Client: The target is a nucleotidyltransferase from Candidatus Shapirobacteria, possibly just one domain: MYNGDRKVSKKDLIIAKEYLLWLKKNGVRFNKGYIFGSRAKGTARKDSDLDICIVSDDFGKDLHDQRVELMNLSMKISDIIEPHPMTTVDFNDKYNTLAYEVKKWGVVV

The starting binder is an antibody Fv: VH: EVQLVESGGGVVQPGGSLRLSCAASGFSIKDDYVHWVRQAPGKGLEWVSVIFTILKVQYYADSVKGRFSISRDDSKNSLYLQMNSLRTEDTALYYCAKLKFLGVDVDDDDEEDEDVWGQGTTVTVSS VL: QSVLTQPPSASGTPGQRVTISCSGSSSNIGDDDINWYQQLPGTAPKLLIYSNNKRPSGVPDRFSGSKSGTSASLAISGLQSEDEADYYCAAVDIHGVTVFGGGTKLTVL

Folding the sequences together gives this model.
């Protein structure tokens, strides 16, 4: 079961926030961004990625290219960012294990 | 203990310039967002400016855009506000403040993400 | 630029519940997090409520915040004489750009 309130380090929060701002400045439209994974659960190692889920209706069938674009944009902010683009449909799919993890453990940015 | 101390206020004529300083202690200014906020005598709070830590993008209130410039010196752990083309309506008590502006709980809720304000430095623009 | 409207004054007697409103638009209150600040006479402002309804450590639970549509509200229950202060709402966007309301002077009778 959960171990109380989920917390994210201030450093990771700032990185995620400035990444989302940078995406917006570069024309990426999205509804919400979430920090998830080990850094949201409090199990991160020093070398762990900063997993960021970006939920947008504009993501879809070209998801690989969209993830590559998001990775390229992350280089301005931090090399630890691991972006995960997701559509609103996938985010609301109860059988999507990534969406389940983001909804359960994620920290909205 | 996290502290912010403003300085550099004074009396200046319209059209003049003034540079405010904000010395931070108890945290690294490169790791946080510190804002300028002002309060005219007998008036409410007005946000003035912020500079981002990584992108170093600068944001300004419309009332000061083009006249004020925010900067940061990480080696001195200090924030600055260069004020040019000063007007009488710029007369105010100027605060630097570490503002909490996202609703996300952080790991260390004692010191890292608390709201911190300095005592302010007074700027008077009059002929 | 966004405008946040507060009543210029409010009053109550010790023990009463007082509510201070903050009216805006869908583009600021609807989209942005709302903070509330308390400013005691001759002092710097102090954060009272963040993220619409959360209290920092050390703020009594008799202070509460809410947001609905284009309005936000600060409620003070069990009013005490030391609550006499100016109160400001603030809308904070994802960039950290902040708009303060005009302030409400609370008098404790």
């Amino acid at each position: 079961m959960y171990n109380g309130d989920r917390k994210v380090s201030k450093k990771d929060l700032i990185i995620a926030k400035e990444y989302l701002l940078w995406l917006k400045k570069n024309g990426v439209r999205f509804n919400k961004g979430y920090i998830f994974g080990s850094r949201a659960k409090g199990t991160a190692r020093k070398d762990s990625d900063l997993d960021i889920c970006i939920v947008s209706d504009d993501f879809g069938k070209d998801l690989h290219d969209q993830r590559v674009e998001l990775m390229n944009l992350s280089m301005k902010i931090s090399d630890i960012i691991e972006p995960h683009p997701m559509t609103t449909v996938d985010f609301n799919d109860k059988y999507n294990t990534l969406a389940y993890e983001v909804k359960k453990w994620g920290v909205v940015v | 203990e996290v502290q912010l101390v403003e300085s550099g206020g004074g009396v200046v004529q319209p059209g003049g310039s003034l540079r405010l300083s904000c010395a931070a202690s108890g945290f690294s200014i490169k790791d946080d967002y510190v804002h300028w906020v002002r309060q005219a005598p007998g008036k409410g709070l007005e946000w003035v400016s912020v500079i981002f830590t990584i992108l170093k993008v600068q944001y300004y209130a419309d009332s000061v855009k083009g006249r004020f410039s925010i900067s940061r010196d990480d080696s001195k752990n200090s924030l600055y506000l260069q004020m040019n083309s000063l007007r009488t309506e710029d007369t105010a008590l100027y605060y630097c403040a570490k503002l909490k502006f996202l609703g996300v709980d952080v790991d260390d809720d004692d010191e890292e993400d608390e709201d911190v304000w300095g005592q302010g430095t007074t700027v008077t623009v009059s002929s | 630029q966004s405008v946040l409207t507060q009543p210029p004054s409010a009053s109550g007697t010790p023990g009463q519940r007082v509510t201070i409103s903050c009216s805006g638009s869908s583009s600021n209150i609807g989209d942005d997090d709302i903070n509330w600040y308390q400013q005691l006479p001759g002092t710097a402002p102090k954060l009272l409520i963040y993220s619409n309804n959360k209290r920092p450590s050390g703020v009594p639970d008799r202070f509460s915040g809410s947001k609905s549509g284009t309005s936000a509200s600060l409620a003070i229950s069990g009013l005490q004489s030391e609550d006499e202060a100016d109160y400001y709402c603030a809308a904070v966007d994802i960039h950290g750009v902040t708009v303060f309301g005009g302030g409400t002077k609370l008098t404790v009778l």

Where do they meet?

Consultant: Mainly along a target helix running from Lys10 to Lys25, with Lys76, Ile77 and nearby loops alongside. Numbering is sequential along each chain. Antibody residues are marked heavy or light, and the rest are the target's. All structures and binding changes here are computed, with no measurement to confirm them.

Client: The first trial is light His95Val, in CDR-L3, where the histidine rests against Leu21. Can it be regarded as beneficial?

Consultant: No, it is predicted to be inconsequential. Valine also touches Leu21, and heavy Tyr59 gains contact there. Either side chain seems adequate, so histidine stays.

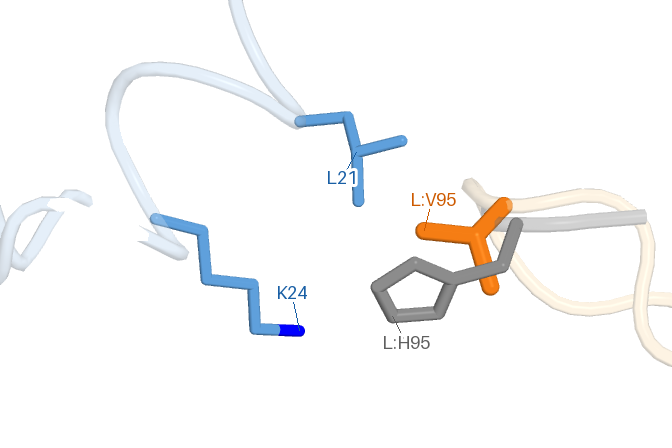
Light His95Val near target Leu21 and Lys24, with the old side chain gray, the new one orange and target residues blue. Throughout, dashed lines are the polar contacts of just the one model drawn; the discussion ignores those that don't recur across predictions.

Client: In CDR-H1, heavy Tyr33 lies against Ile14 and Glu18 and hydrogen-bonds to the latter. What does Tyr33His do to the strength of the complex?

Consultant: It is predicted to weaken it. No reliable pose emerges, so the new contacts are unknown. Histidine may be too short to cover Ile14 and reach Glu18.

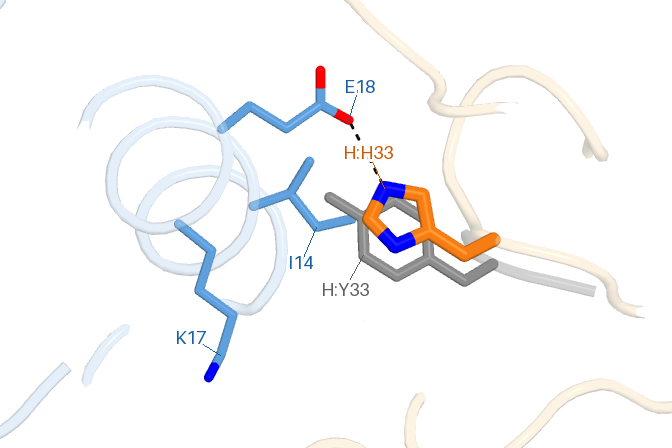
Heavy Tyr33His with target Ile14, Lys17 and Glu18.

Client: Heavy Asp32, next door, forms a salt bridge with Lys10. Is my colleague right that Asp32Tyr binds more poorly?

Consultant: Yes, according to the prediction. The pose is uncertain, but tyrosine has no negative charge to offer Lys10, a plausible cost.

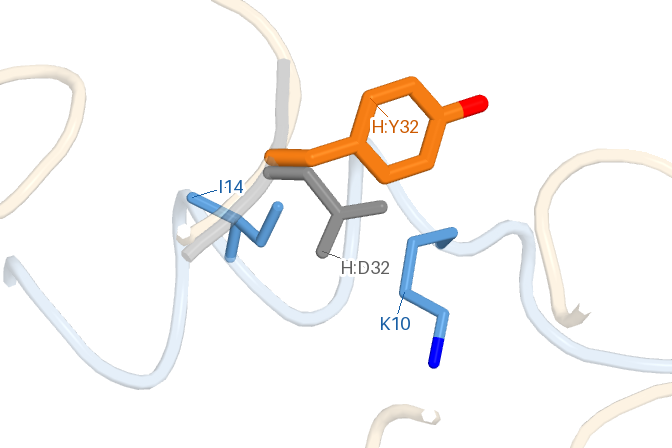
Heavy Asp32Tyr with target Lys10 and Ile14.

Client: In CDR-H2, heavy Leu55 nestles among Glu18, Leu21, Trp22, Lys76 and Ile77, its backbone hydrogen-bonding to Glu18. Is binding lower or higher after Leu55Phe?

Consultant: Lower, as modelled. Without a dependable pose, I can only suggest that a rigid ring fits this hollow less well than leucine.

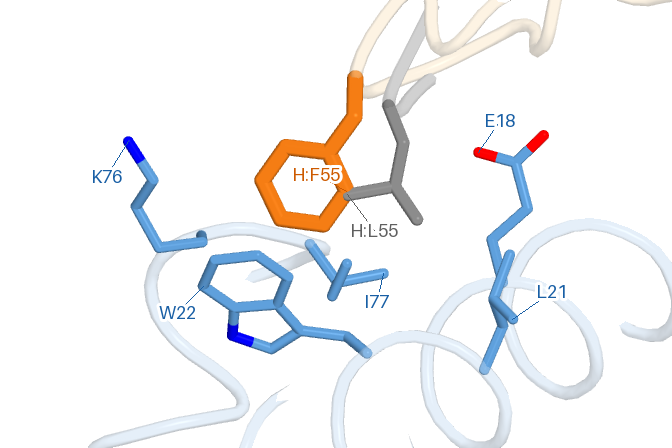
Heavy Leu55Phe with target Glu18, Leu21, Trp22, Lys76 and Ile77.

Client: Heavy Thr53, in the same loop, hydrogen-bonds to Glu18 through both backbone and side chain. Is Thr53His beneficial?

Consultant: No, it is predicted to be detrimental. Its placement is unclear, though the ring might crowd the loop around Glu18.

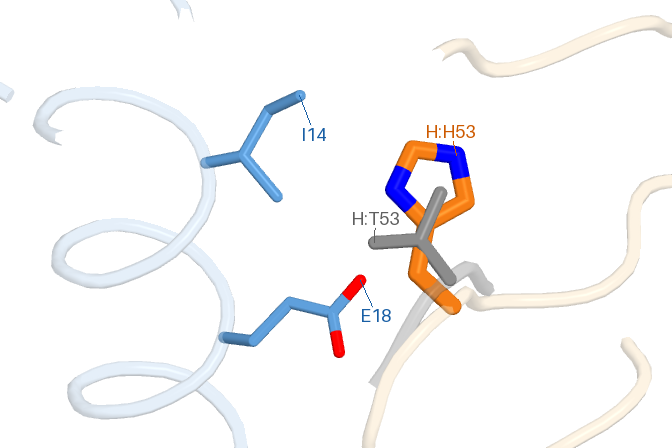
Heavy Thr53His with target Ile14 and Glu18.

Client: And what does heavy Thr53Ile, replacing that same Glu18 partner, do to the complex?

Consultant: It strengthens it greatly in the prediction, giving the best design so far. Isoleucine gives up the side-chain hydrogen bond, keeps the backbone one and packs against Ile14, while heavy Tyr59 meets Leu21. Unlike histidine, it branches near the backbone as threonine does, so it probably preserves the loop's shape while adding hydrophobic contact.

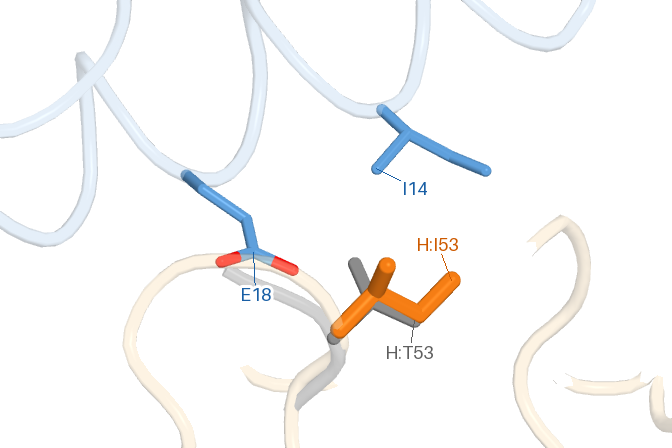
Heavy Thr53Ile with target Ile14 and Glu18.

Client: Building on that comes heavy Lys30Ser/Val57Glu. Neither old residue has a steady target contact in this design. My colleague expects poorer binding. Do you?

Consultant: No, predicted binding is stronger, and both swaps are carried forward. Heavy Glu57 lies against Lys25 and forms a salt bridge, while heavy Ser30 makes no lasting contact. The charge pair is the likelier cause, but neither swap is tried alone.

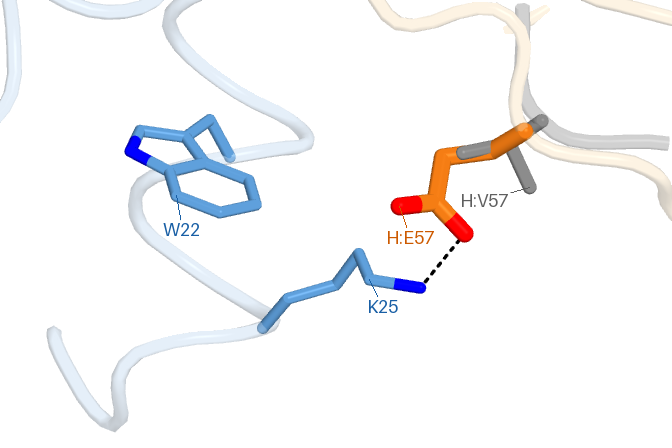
Heavy Val57Glu with target Trp22 and Lys25.

Client: Heavy Phe52, in CDR-H2, contacts Glu18 and Leu21. Is binding lower or higher after Phe52Leu?

Consultant: Higher, by the computation, making this the best design so far. Leucine keeps Glu18 but loses Leu21, so the contacts don't explain the gain. Perhaps a smaller side chain lets the loop settle better.

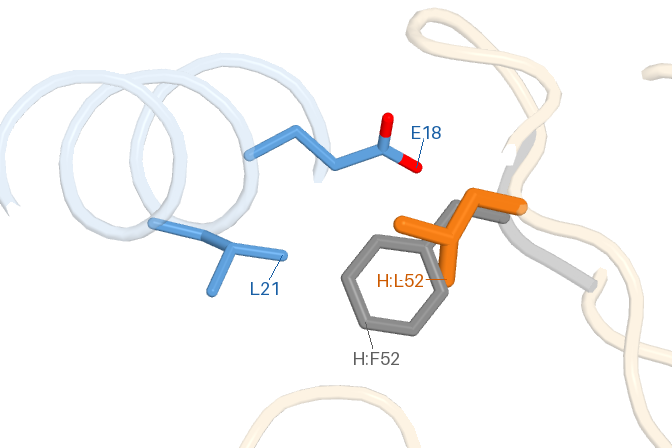
Heavy Phe52Leu with target Glu18 and Leu21.

Client: Back to heavy Asp32 and its salt bridge with Lys10. Does Asp32Glu help?

Consultant: No, it makes no appreciable predicted difference, and aspartate stays. Glutamate forms the same bridge. Taken with the tyrosine trial, that suggests charge matters more than length here.

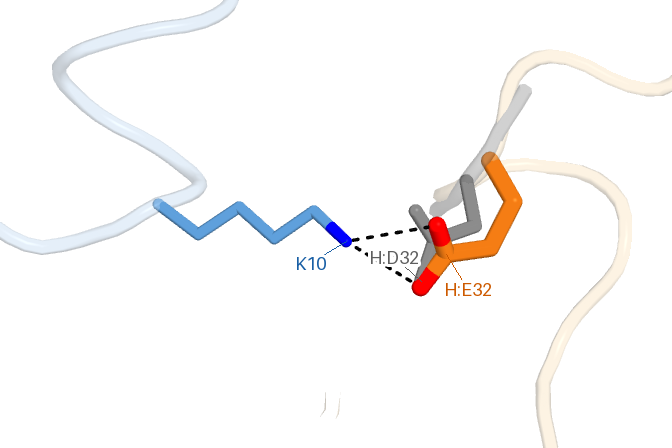
Heavy Asp32Glu with target Lys10.

Client: Heavy Leu52 now sits against Glu18. What does Leu52Tyr do?

Consultant: It weakens the modelled complex. Tyrosine touches both Glu18 and Leu21, as phenylalanine does. Both rings fare worse than leucine, which suggests that aromatic bulk costs more than the Leu21 contact repays.

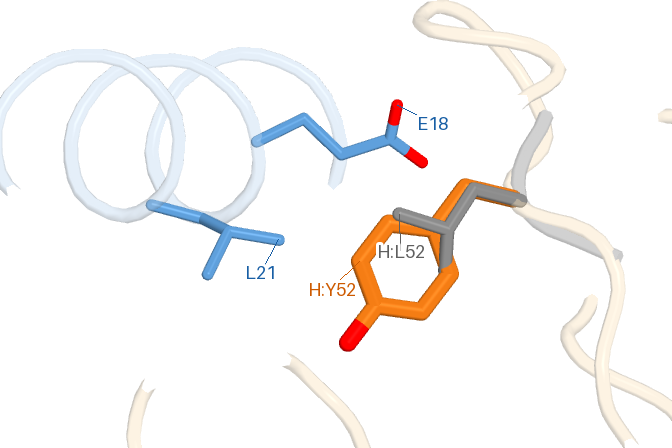
Heavy Leu52Tyr with target Glu18 and Leu21.

Client: Heavy Tyr33 still covers Ile14 and hydrogen-bonds to Glu18. My colleague thinks Tyr33Asn binds more poorly. Is that true?

Consultant: Yes, the prediction agrees. Asparagine only grazes Glu18, losing the hydrogen bond and the Ile14 contact. As with histidine, a shorter polar residue seems unable to do tyrosine's job.

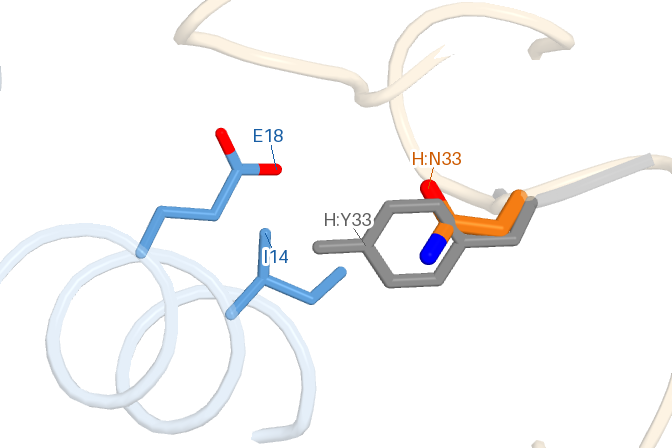
Heavy Tyr33Asn with target Ile14 and Glu18.

Client: Heavy Leu55 currently touches Glu18, Trp22, Lys76 and Ile77, and retains its backbone bond. Is binding lower or higher after Leu55His?

Consultant: It is expected to be lower. Histidine keeps the backbone bond, Trp22 and Ile77, but no longer packs against Glu18 or Lys76. Light Ile94 picks up Leu21, evidently without compensating. A flat, polar ring probably fills the hollow poorly.

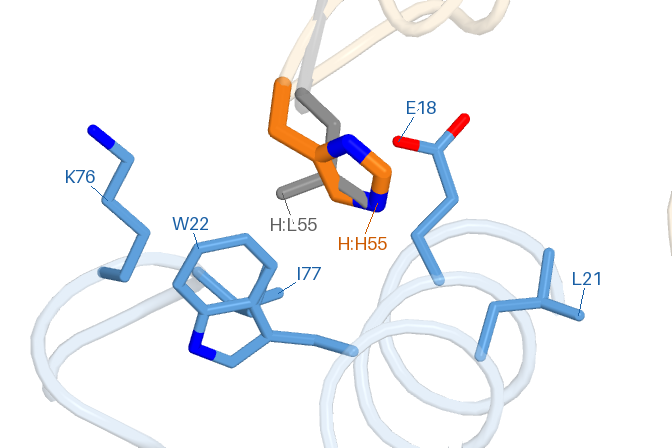
Heavy Leu55His with target Glu18, Leu21, Trp22, Lys76 and Ile77.

Client: Can heavy Leu55Arg, in that same hollow, be regarded as beneficial?

Consultant: No, it is computed to be detrimental. Arginine reaches Trp22, Lys76 and Ile77 but loses Glu18, backbone bond included, and brings positive charge near Lys76. Leucine's compact, nonpolar shape seems to suit the spot better than any replacement tried.

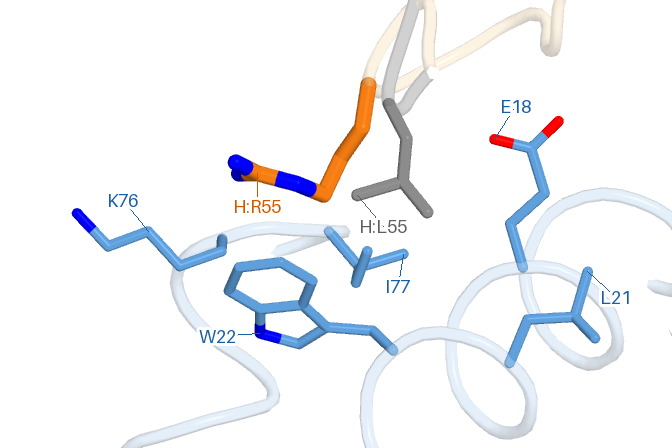
Heavy Leu55Arg with target Glu18, Leu21, Trp22, Lys76 and Ile77.

Client: In CDR-H3, heavy Val106 leans on Lys10. What does Val106Ala do to the complex?

Consultant: Nothing notable in the prediction, so valine stays. Alanine leaves Lys10 and just brushes Lys7, suggesting that valine's contact contributes little.

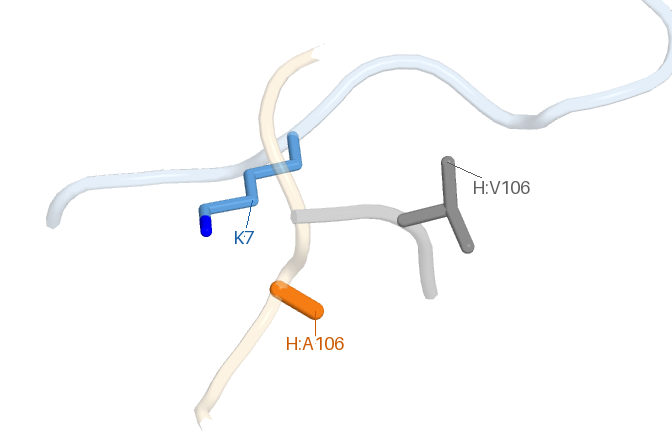
Heavy Val106Ala near target Lys7, with the old binder laid onto the new pose.

Client: In CDR-H2, heavy Glu57 pairs with Lys25, and heavy Tyr59 only skims Leu21 and Lys25. Is my colleague right that Glu57His/Tyr59Arg binds more poorly?

Consultant: Yes, predicted binding is far weaker. Heavy His57 rests on Trp22 and Lys25 without a salt bridge, heavy Arg59 scarcely reaches Leu21, and heavy Asp105 comes close to the like-charged Asp5. Losing an acid and adding a base beside a lysine-rich helix probably hurts, though the blame cannot be divided between the swaps.

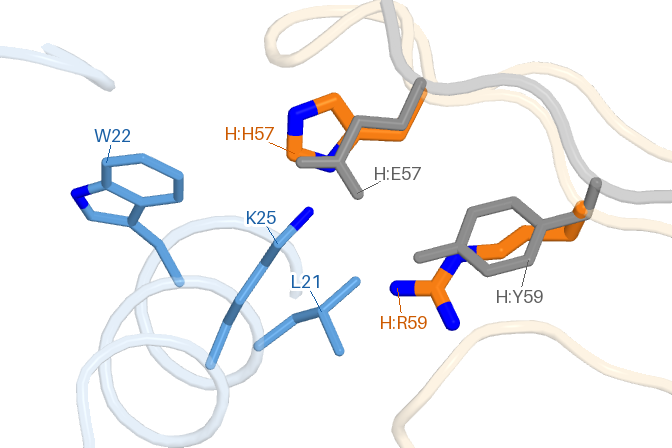
Heavy Glu57His/Tyr59Arg with target Leu21, Trp22 and Lys25.

Client: Which design is best overall?

Consultant: The one carrying heavy Lys30Ser/Phe52Leu/Thr53Ile/Val57Glu, predicted to bind far better than the start, with a confidently modelled interface: VH: EVQLVESGGGVVQPGGSLRLSCAASGFSISDDYVHWVRQAPGKGLEWVSVILIILKEQYYADSVKGRFSISRDDSKNSLYLQMNSLRTEDTALYYCAKLKFLGVDVDDDDEEDEDVWGQGTTVTVSS VL: QSVLTQPPSASGTPGQRVTISCSGSSSNIGDDDINWYQQLPGTAPKLLIYSNNKRPSGVPDRFSGSKSGTSASLAISGLQSEDEADYYCAAVDIHGVTVFGGGTKLTVL

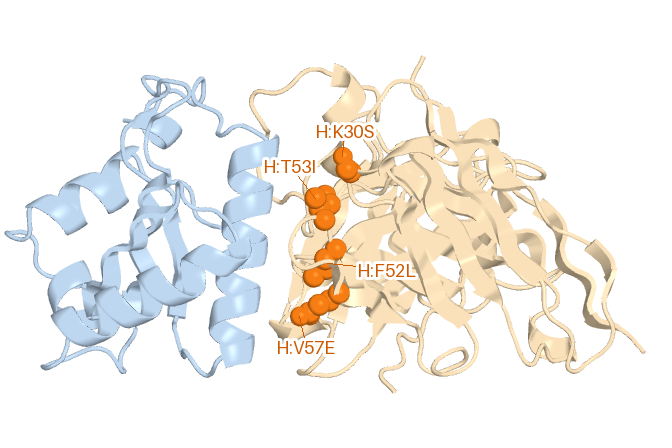
The whole final complex, with the target pale blue, the binder pale orange and side chains that differ from the start as orange spheres.

Client: So what does this target want from a binder?

Consultant: The predictions favor a grip centered on Glu18, which takes hydrogen bonds from heavy Tyr33 and the backbone of heavy residues 53 to 55. Around it, they favor nonpolar packing: heavy Tyr33 and Ile53 on Ile14, heavy Ile54 on Ile15 and Ile77, heavy Leu55 by Trp22 and Ile77, and leucine at heavy 52.

At the helix ends, they favor acids facing lysines: aspartate or glutamate at heavy 32 for Lys10, and probably glutamate at heavy 57 for Lys25. CDR-H3 adds contacts from Lys7 to Lys17, though it is little explored. Heavy 106 and light 95 tolerate the smaller residues tried.

They argue against rings at heavy 52, 53 and 55, arginine at heavy 55, shorter polar residues at heavy 33, and giving up the acids that meet the target's lysines.